A single tryptophan stands out among the residues of the helical site addressed here, on S-adenosylmethionine decarboxylase from Candidatus Saccharibacteria. The binder was a nanobody, numbered sequentially along its chain rather than by an antibody scheme. All structures and outcomes were computed predictions, with no experimental check.

Target sequence: MKAERLQTMTFKITGGSTVCLNSRIVVQQALREIAWRVGLSAVRSVSHDYVPYGIGVALLLPEAHIAARTWPETGLAYVTMTTCQPVENEMISSLERVLGAAFVAEQVETGVVNL

Starting nanobody, the first lead: EVQLQESGGGLVQAGGSLRLSCAASGSLSNTFSMGWYRQAPGKQREVVAVIWSIGITEYVDSVKGRFTISRDNAKNTVYLQMNSLKPEDTAVYYCNVLFRGPGGYDEWGKGTLVTVSS

Predicted structure:
């Protein structure tokens, strides 16, 4: 394991579907799929349905985590992911496509922090 | 490995209808989602409709009520029924499938041109 390098990615989803962004199952499956694409599976998960709208999900992974918070009323979501290994730009684009499809989003933007 | 082939595009008058088909060369049983995207000249490719593996469908607002996505798993085919077409719908339409699993990948069709004349 290369635990000394940390990469954090934040995906900003805009123009997303109200129905999809307010579905716990959609959010959970999207986060599980982006974990699978980088070769990881959730050890534990927690979710919360906000009032009047919105979903929060956090997945704990062996050496990482993924979390999401949605605002269906404005078509917005953020997904954050921390990994101990750098994720290549082509994989980041792949993760963006998963999130875009899951939420039927107009745009997915990604910021990356390497520490 | 799986290849996608679109058909059904063409020239149609405003207010008309077209049905696009996307035939896959292999099974679509292990998919996260299937969808239709379009790209007009000089614009970025945009999502049109998505059908998720559990049967949920969703559409971009500009086509809601006019377009319907569906699938026939026995034929490994995804459809887009386009009604009440407008000149603004003119674009190359692409089929997309997101496959599940480690090292997951997506496949795109080559596209089919839809031209809506006024």
């Amino acid at each position: 394991m290369k635990a000394e390098r940390l990469q954090t990615m934040t995906f900003k989803i805009t123009g997303g579907s109200t129905v999809c962004l307010n579905s716990r199952i959609v959010v959970q499956q999207a986060l599980r799929e982006i974990a699978w694409r980088v070769g990881l599976s959730a050890v534990r998960s927690v979710s919360h349905d906000y009032v009047p709208y919105g979903i929060g999900v956090a997945l704990l992974l062996p050496e990482a985590h993924i979390a999401a918070r949605t605002w269906p009323e404005t078509g917005l979501a953020y997904v954050t992911m921390t990994t101990c290994q750098p994720v290549e730009n082509e994989m980041i684009s792949s993760l963006e496509r998963v999130l875009g499809a899951a939420f039927v989003a107009e745009q997915v933007e990604t910021g990356v922090v390497n520490l | 490995e799986v290849q996608l082939q679109e058909s059904g595009g063409g020239l149609v008058q405003a207010g008309g209808s077209l049905r696009l088909s996307c035939a896959a060369s292999g099974s679509l049983s292990n998919t996260f989602s299937m969808g239709w995207y379009r790209q007009a000249p000089g614009k970025q490719r945009e999502v049109v409709a998505v059908i998720w593996s559990i049967g949920i469908t969703e559409y971009v607002d500009s086509v809601k009520g006019r377009f319907t996505i569906s699938r026939d798993n026995a034929k490994n085919t995804v459809y887009l029924q386009m009604n009440s077409l407008k000149p603004e719908d003119t674009a190359v339409y692409y089929c997309n499938v997101l496959f599940r699993g480690p090292g997951g990948y997506d496949e795109w069709g080559k596209g089919t041109l839809v031209t809506v004349s006024s």

## Mutant 1: Asp106 to Trp

Replacing the binder's Asp106 with Trp produced weaker predicted binding than the current lead. This CDR3 aspartate had formed a salt bridge with target Arg97, which an uncharged indole cannot do. The mutant could not be placed reliably and was dropped.

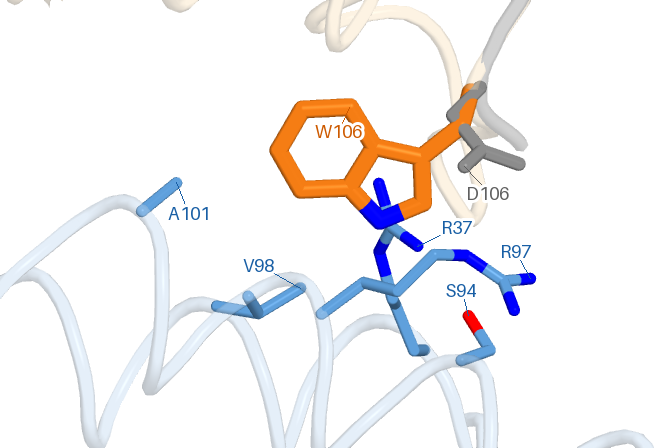
Asp106 to Trp, overlaid on the earlier pose near target Arg97, with the old side chain gray, the new one orange and target residues blue. Only one of the repeated predictions is pictured each time, with dashes for its possible hydrogen bonds; the discussion ignores those that don't recur across predictions.

## Mutant 2: Ile56 to Phe

Ile56 to Phe, in CDR2, helped binding in the prediction and became the current lead. Isoleucine had only grazed target Val26, whereas the ring lay against Val19, Cys20 and Val26. Its reach across this nonpolar patch may have helped, although binder Phe32 lost contact with target Ala30.

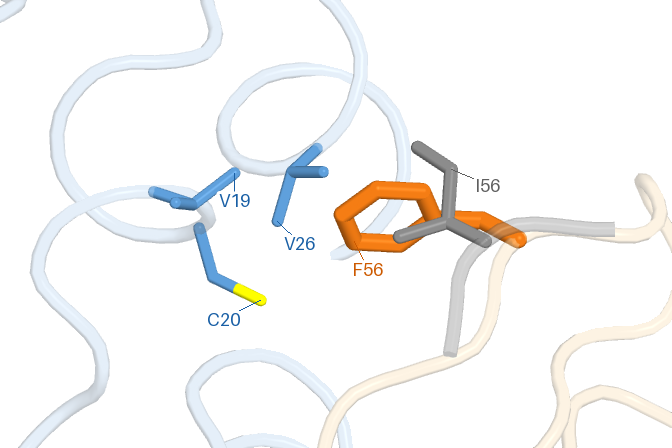
Ile56 to Phe beside target Val19, Cys20 and Val26.

## Mutant 3: Gly103 to Ile

For modelled binding, Gly103 to Ile was strongly detrimental and was discarded. The CDR3 glycine had hardly met target Arg37, and the mutant gave no dependable pose. Lost contacts did not explain this; the loop may have needed glycine's flexibility or small size.

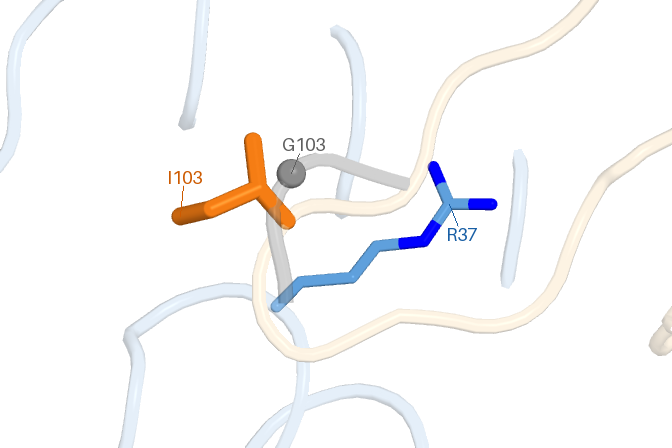
Gly103 to Ile near target Arg37.

## Mutant 4: Arg100 to Lys

With Arg100 to Lys in CDR3, predicted binding deteriorated, and the current lead stood. Arginine had paired with target Glu33 and rested on Trp36. Lysine preserved the charge, yet its complex was uncertain, suggesting that positive charge alone was not what this position needed.

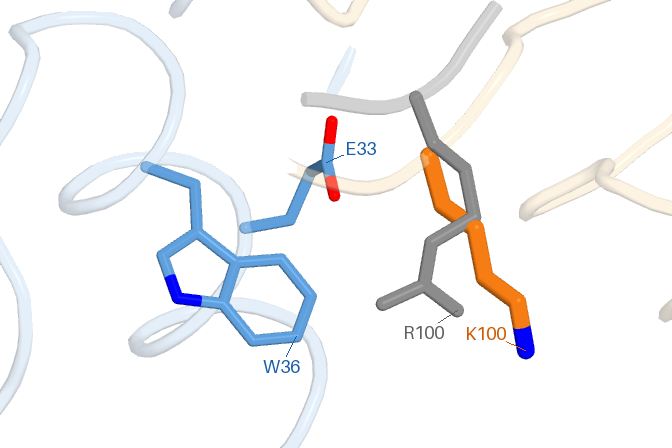
Arg100 to Lys with target Glu33 and Trp36.

## Mutant 5: Glu58 to Tyr

Glu58 to Tyr in CDR2 produced much tighter predicted binding and was carried forward. Tyrosine gave up a hydrogen bond to target Ser17 but still contacted Ser17, Cys20 and Val104, a largely nonpolar surface that probably suited a ring better than a carboxylate. Elsewhere, binder Phe32 regained target Ala30, binder Ile54 met target Ile25 and Gln29, and the Arg100 salt bridge disappeared.

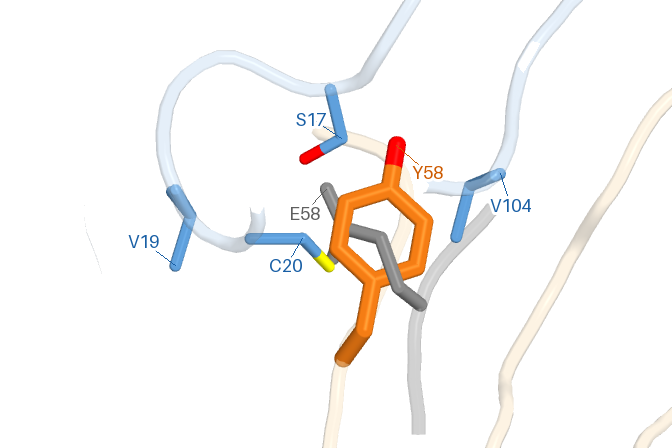
Glu58 to Tyr among target Ser17, Cys20 and Val104.

## Mutant 6: Phe32 to Leu

Phe32 to Leu, in CDR1, hurt computed binding badly and was not kept. Phenylalanine had bridged two target helices, touching Gln29, Ala30 and Glu33 on one and Val98 and Ala102 on the other. Leucine retained only Glu33, apparently too small to span the gap, and the return of the Arg100 salt bridge did not compensate.

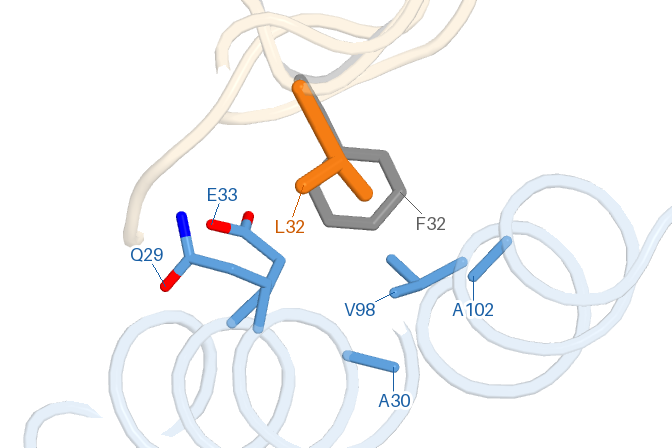
Phe32 to Leu amid target Gln29, Ala30, Glu33, Val98 and Ala102.

## Mutant 7: Phe32 to Ser

As far as predicted binding went, Phe32 to Ser was highly detrimental, leaving the current lead unchanged. No trustworthy pose emerged. A small polar side chain presumably left empty the space between the helices that the ring had filled.

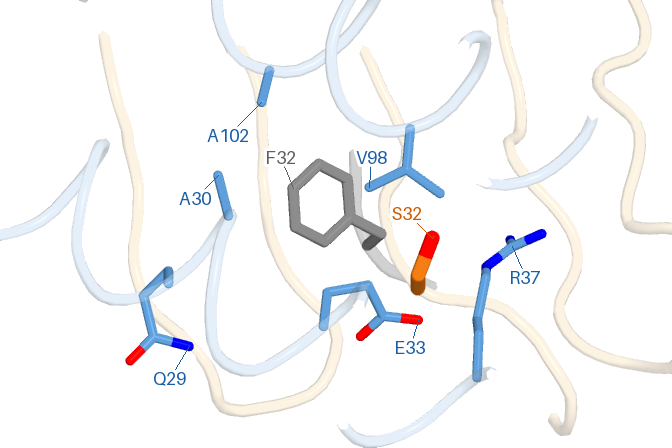
Phe32 to Ser near target Ala30, Glu33, Val98 and Ala102.

## Mutant 8: Pro102 to Leu

On changing Pro102 to Leu, modelled binding deteriorated sharply, and the mutant was set aside. The CDR3 proline had sat against target Trp36, while leucine merely brushed Trp36, Arg37 and Gly39. Binder Leu98 gained contact with target Ala101, but the rigid proline ring probably mattered more, both shaping the loop and fitting the indole.

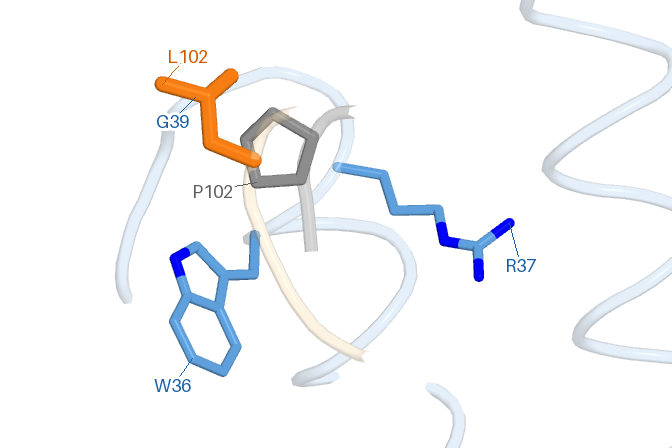
Pro102 to Leu beside target Trp36, Arg37 and Gly39.

## Mutant 9: Ile54 to Trp

Ile54 to Trp in CDR2 yielded tighter predicted binding and became the current lead. The indole kept target Ile25 and Gln29 and added Val26, plausibly burying more nonpolar surface. Binder Trp52 gained a hydrogen bond to the backbone of target Ala101, and Arg100 again paired with target Glu33. Meanwhile, binder Phe32 lost target Gln29 and Ala30, and binder Phe56 lost target Ser23.

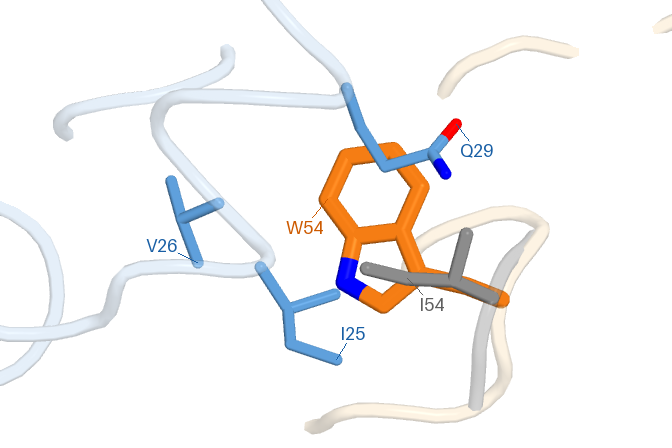
Ile54 to Trp against target Ile25, Val26 and Gln29.

## Mutant 10: Trp54 to Thr

Trp54 to Thr greatly hurt binding in the model, so tryptophan stayed. Threonine touched target Ile25 and hydrogen-bonded to Gln29 but no longer reached Val26. Binder Trp52 lost its backbone hydrogen bond, although it and Phe32 recovered contacts around target Gln29. Broad nonpolar coverage seemed worth more here than a polar bond.

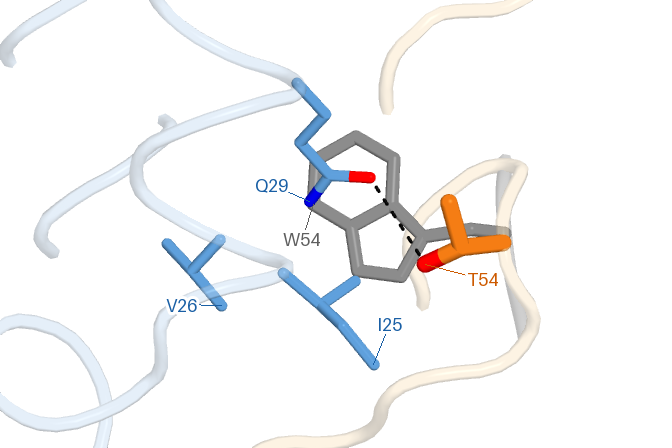
Trp54 to Thr with target Ile25, Val26 and Gln29.

## Mutant 11: Leu98 to Pro

Leu98 to Pro was severely detrimental to expected binding and was rejected. Leucine, at the base of CDR3, had rested on target Val98; the mutant lacked a credible pose. Proline may have both removed that hydrophobic contact and distorted the backbone entering the loop.

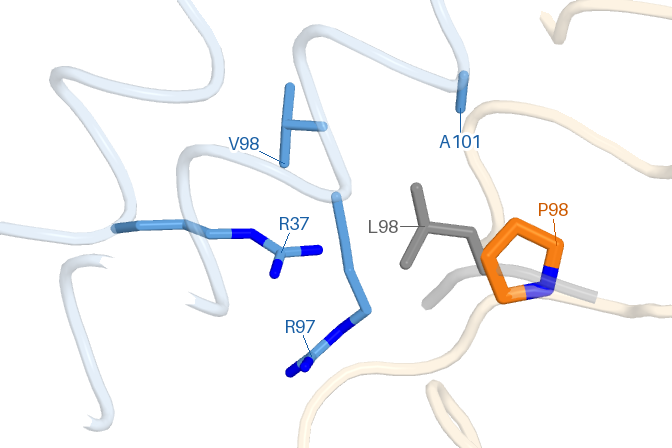
Leu98 to Pro, overlaid on the earlier pose near target Arg97, Val98 and Ala101.

## Mutant 12: Trp52 to Tyr, Arg100 to Ser and Asp106 to Glu

With Trp52 to Tyr, Arg100 to Ser and Asp106 to Glu together, predicted binding improved, and all three entered the current lead. In CDR2, Tyr52 gave up target Cys20 and Val104, stayed against Ala102, and hydrogen-bonded to the backbone of Ala102 as well as Ala101. Ser100 exchanged the salt bridge to target Glu33 for a hydrogen bond and kept Trp36. The longer Glu106 maintained the salt bridge with target Arg97 and also lay against it. Binder Phe32 and Tyr58 regained target Ala30 and Cys20, respectively. No single replacement could be credited.

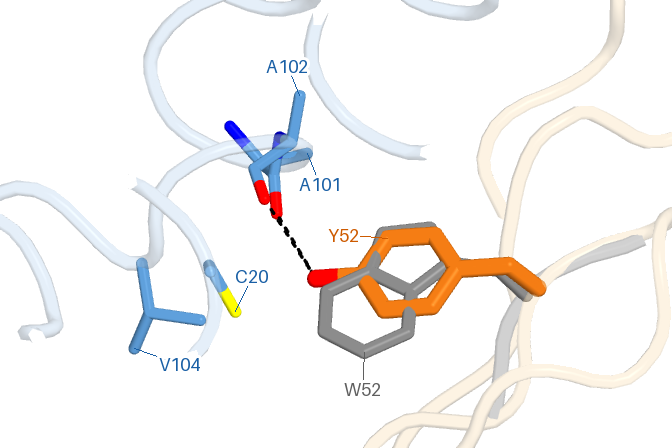
Trp52 to Tyr near target Cys20, Ala101, Ala102 and Val104.

## Mutant 13: Phe56 to Asn

Phe56 to Asn left predicted binding essentially unaltered and was not adopted. By then the ring contacted only target Val26, and asparagine skimmed Ser23, Ile25 and Val26. The ring's earlier advantage may have faded once Trp54 also covered Val26.

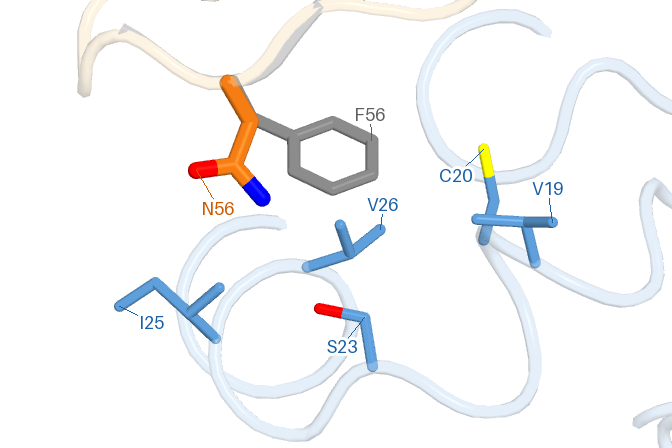
Phe56 to Asn near target Ser23, Ile25 and Val26.

## Mutant 14: Phe32 to Leu

Evaluated in this later background, Phe32 to Leu again hurt computed binding badly and was discarded. Leucine kept target Glu33 but lost Ala30, Val98 and Ala102, and binder Leu98 also lost target Val98. Gains elsewhere had apparently not relieved the need for the ring.

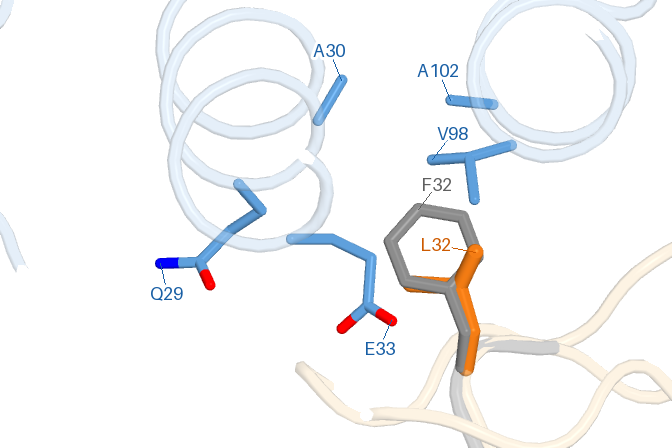
Phe32 to Leu with target Ala30, Glu33, Val98 and Ala102.

## Mutant 15: Ser100 to Ala

For predicted binding, Ser100 to Ala was about neutral, and serine was retained. Alanine still touched target Trp36 but could not hydrogen-bond to Glu33, suggesting that this bond contributed little.

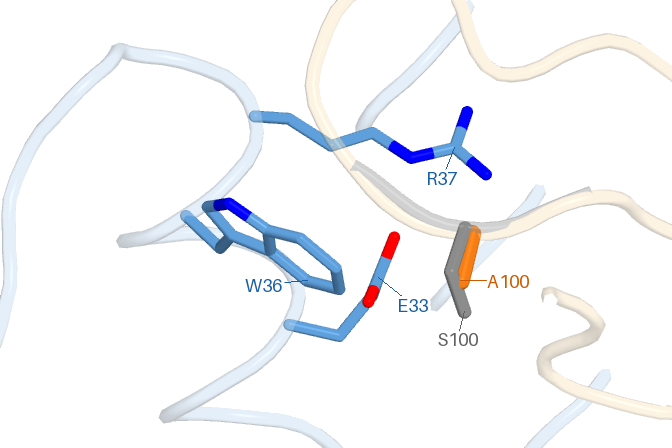
Ser100 to Ala beside target Glu33 and Trp36.

## Mutant 16: Ser100 to Tyr

With Ser100 to Tyr, modelled binding deteriorated, and the current lead remained. Tyrosine lay against target Glu33 and Trp36 without the hydrogen bond, while binder Phe32 lost target Val98. Since alanine had been tolerated, the ring's bulk was the likelier cause.

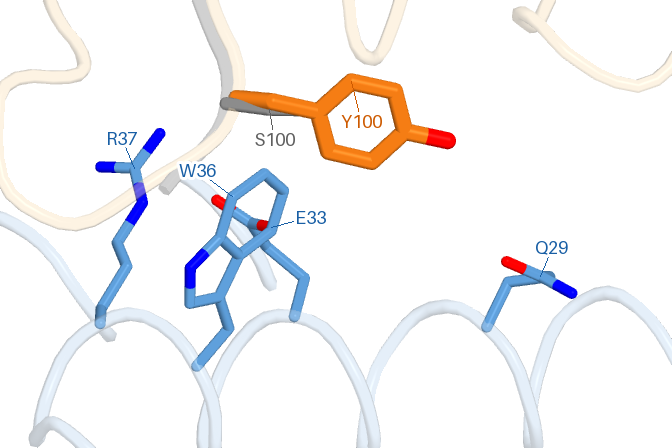
Ser100 to Tyr against target Glu33 and Trp36.

## The final design

The best design was mutant 12, carrying Tyr52, Trp54, Phe56, Tyr58, Ser100 and Glu106. Its interface was modelled with confidence, and its predicted binding far exceeded that of the starting nanobody.

Final sequence: EVQLQESGGGLVQAGGSLRLSCAASGSLSNTFSMGWYRQAPGKQREVVAVIYSWGFTYYVDSVKGRFTISRDNAKNTVYLQMNSLKPEDTAVYYCNVLFSGPGGYEEWGKGTLVTVSS

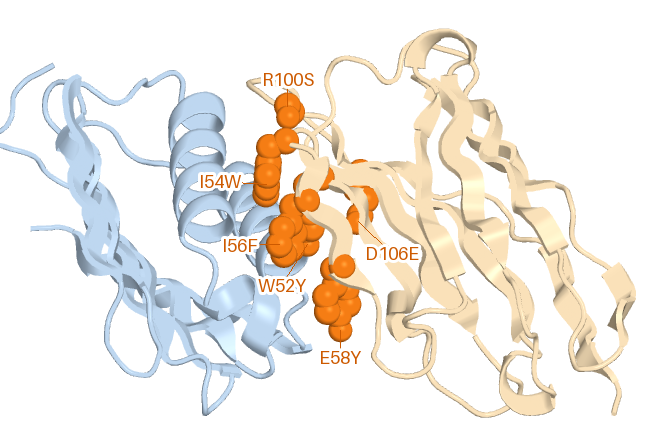
The final complex, with the target pale blue, the binder pale orange and side chains differing from the start as orange spheres.

## What the predictions favored

The predictions favored aromatic rings on the target's nonpolar patches: binder Phe32 between Ala30, Val98 and Ala102, Trp54 over Ile25 and Val26, and Tyr58 against Cys20 and Val104. Binder position 56 ultimately accepted either Phe or Asn. Tyr52 reached the backbone of target Ala101 and Ala102, though its own contribution was never isolated.

In CDR3, they favored Leu98 on target Val98, Pro102 on target Trp36, glycine at 103 and an acidic residue at 106 facing target Arg97, within a loop whose backbone hydrogen-bonded to target Glu33 and Arg37. Ser or Ala sufficed at binder position 100. The replacements to avoid were smaller side chains at 32 or 54, proline at 98, Lys or Tyr at 100, and bulky hydrophobic residues at 102, 103 or 106.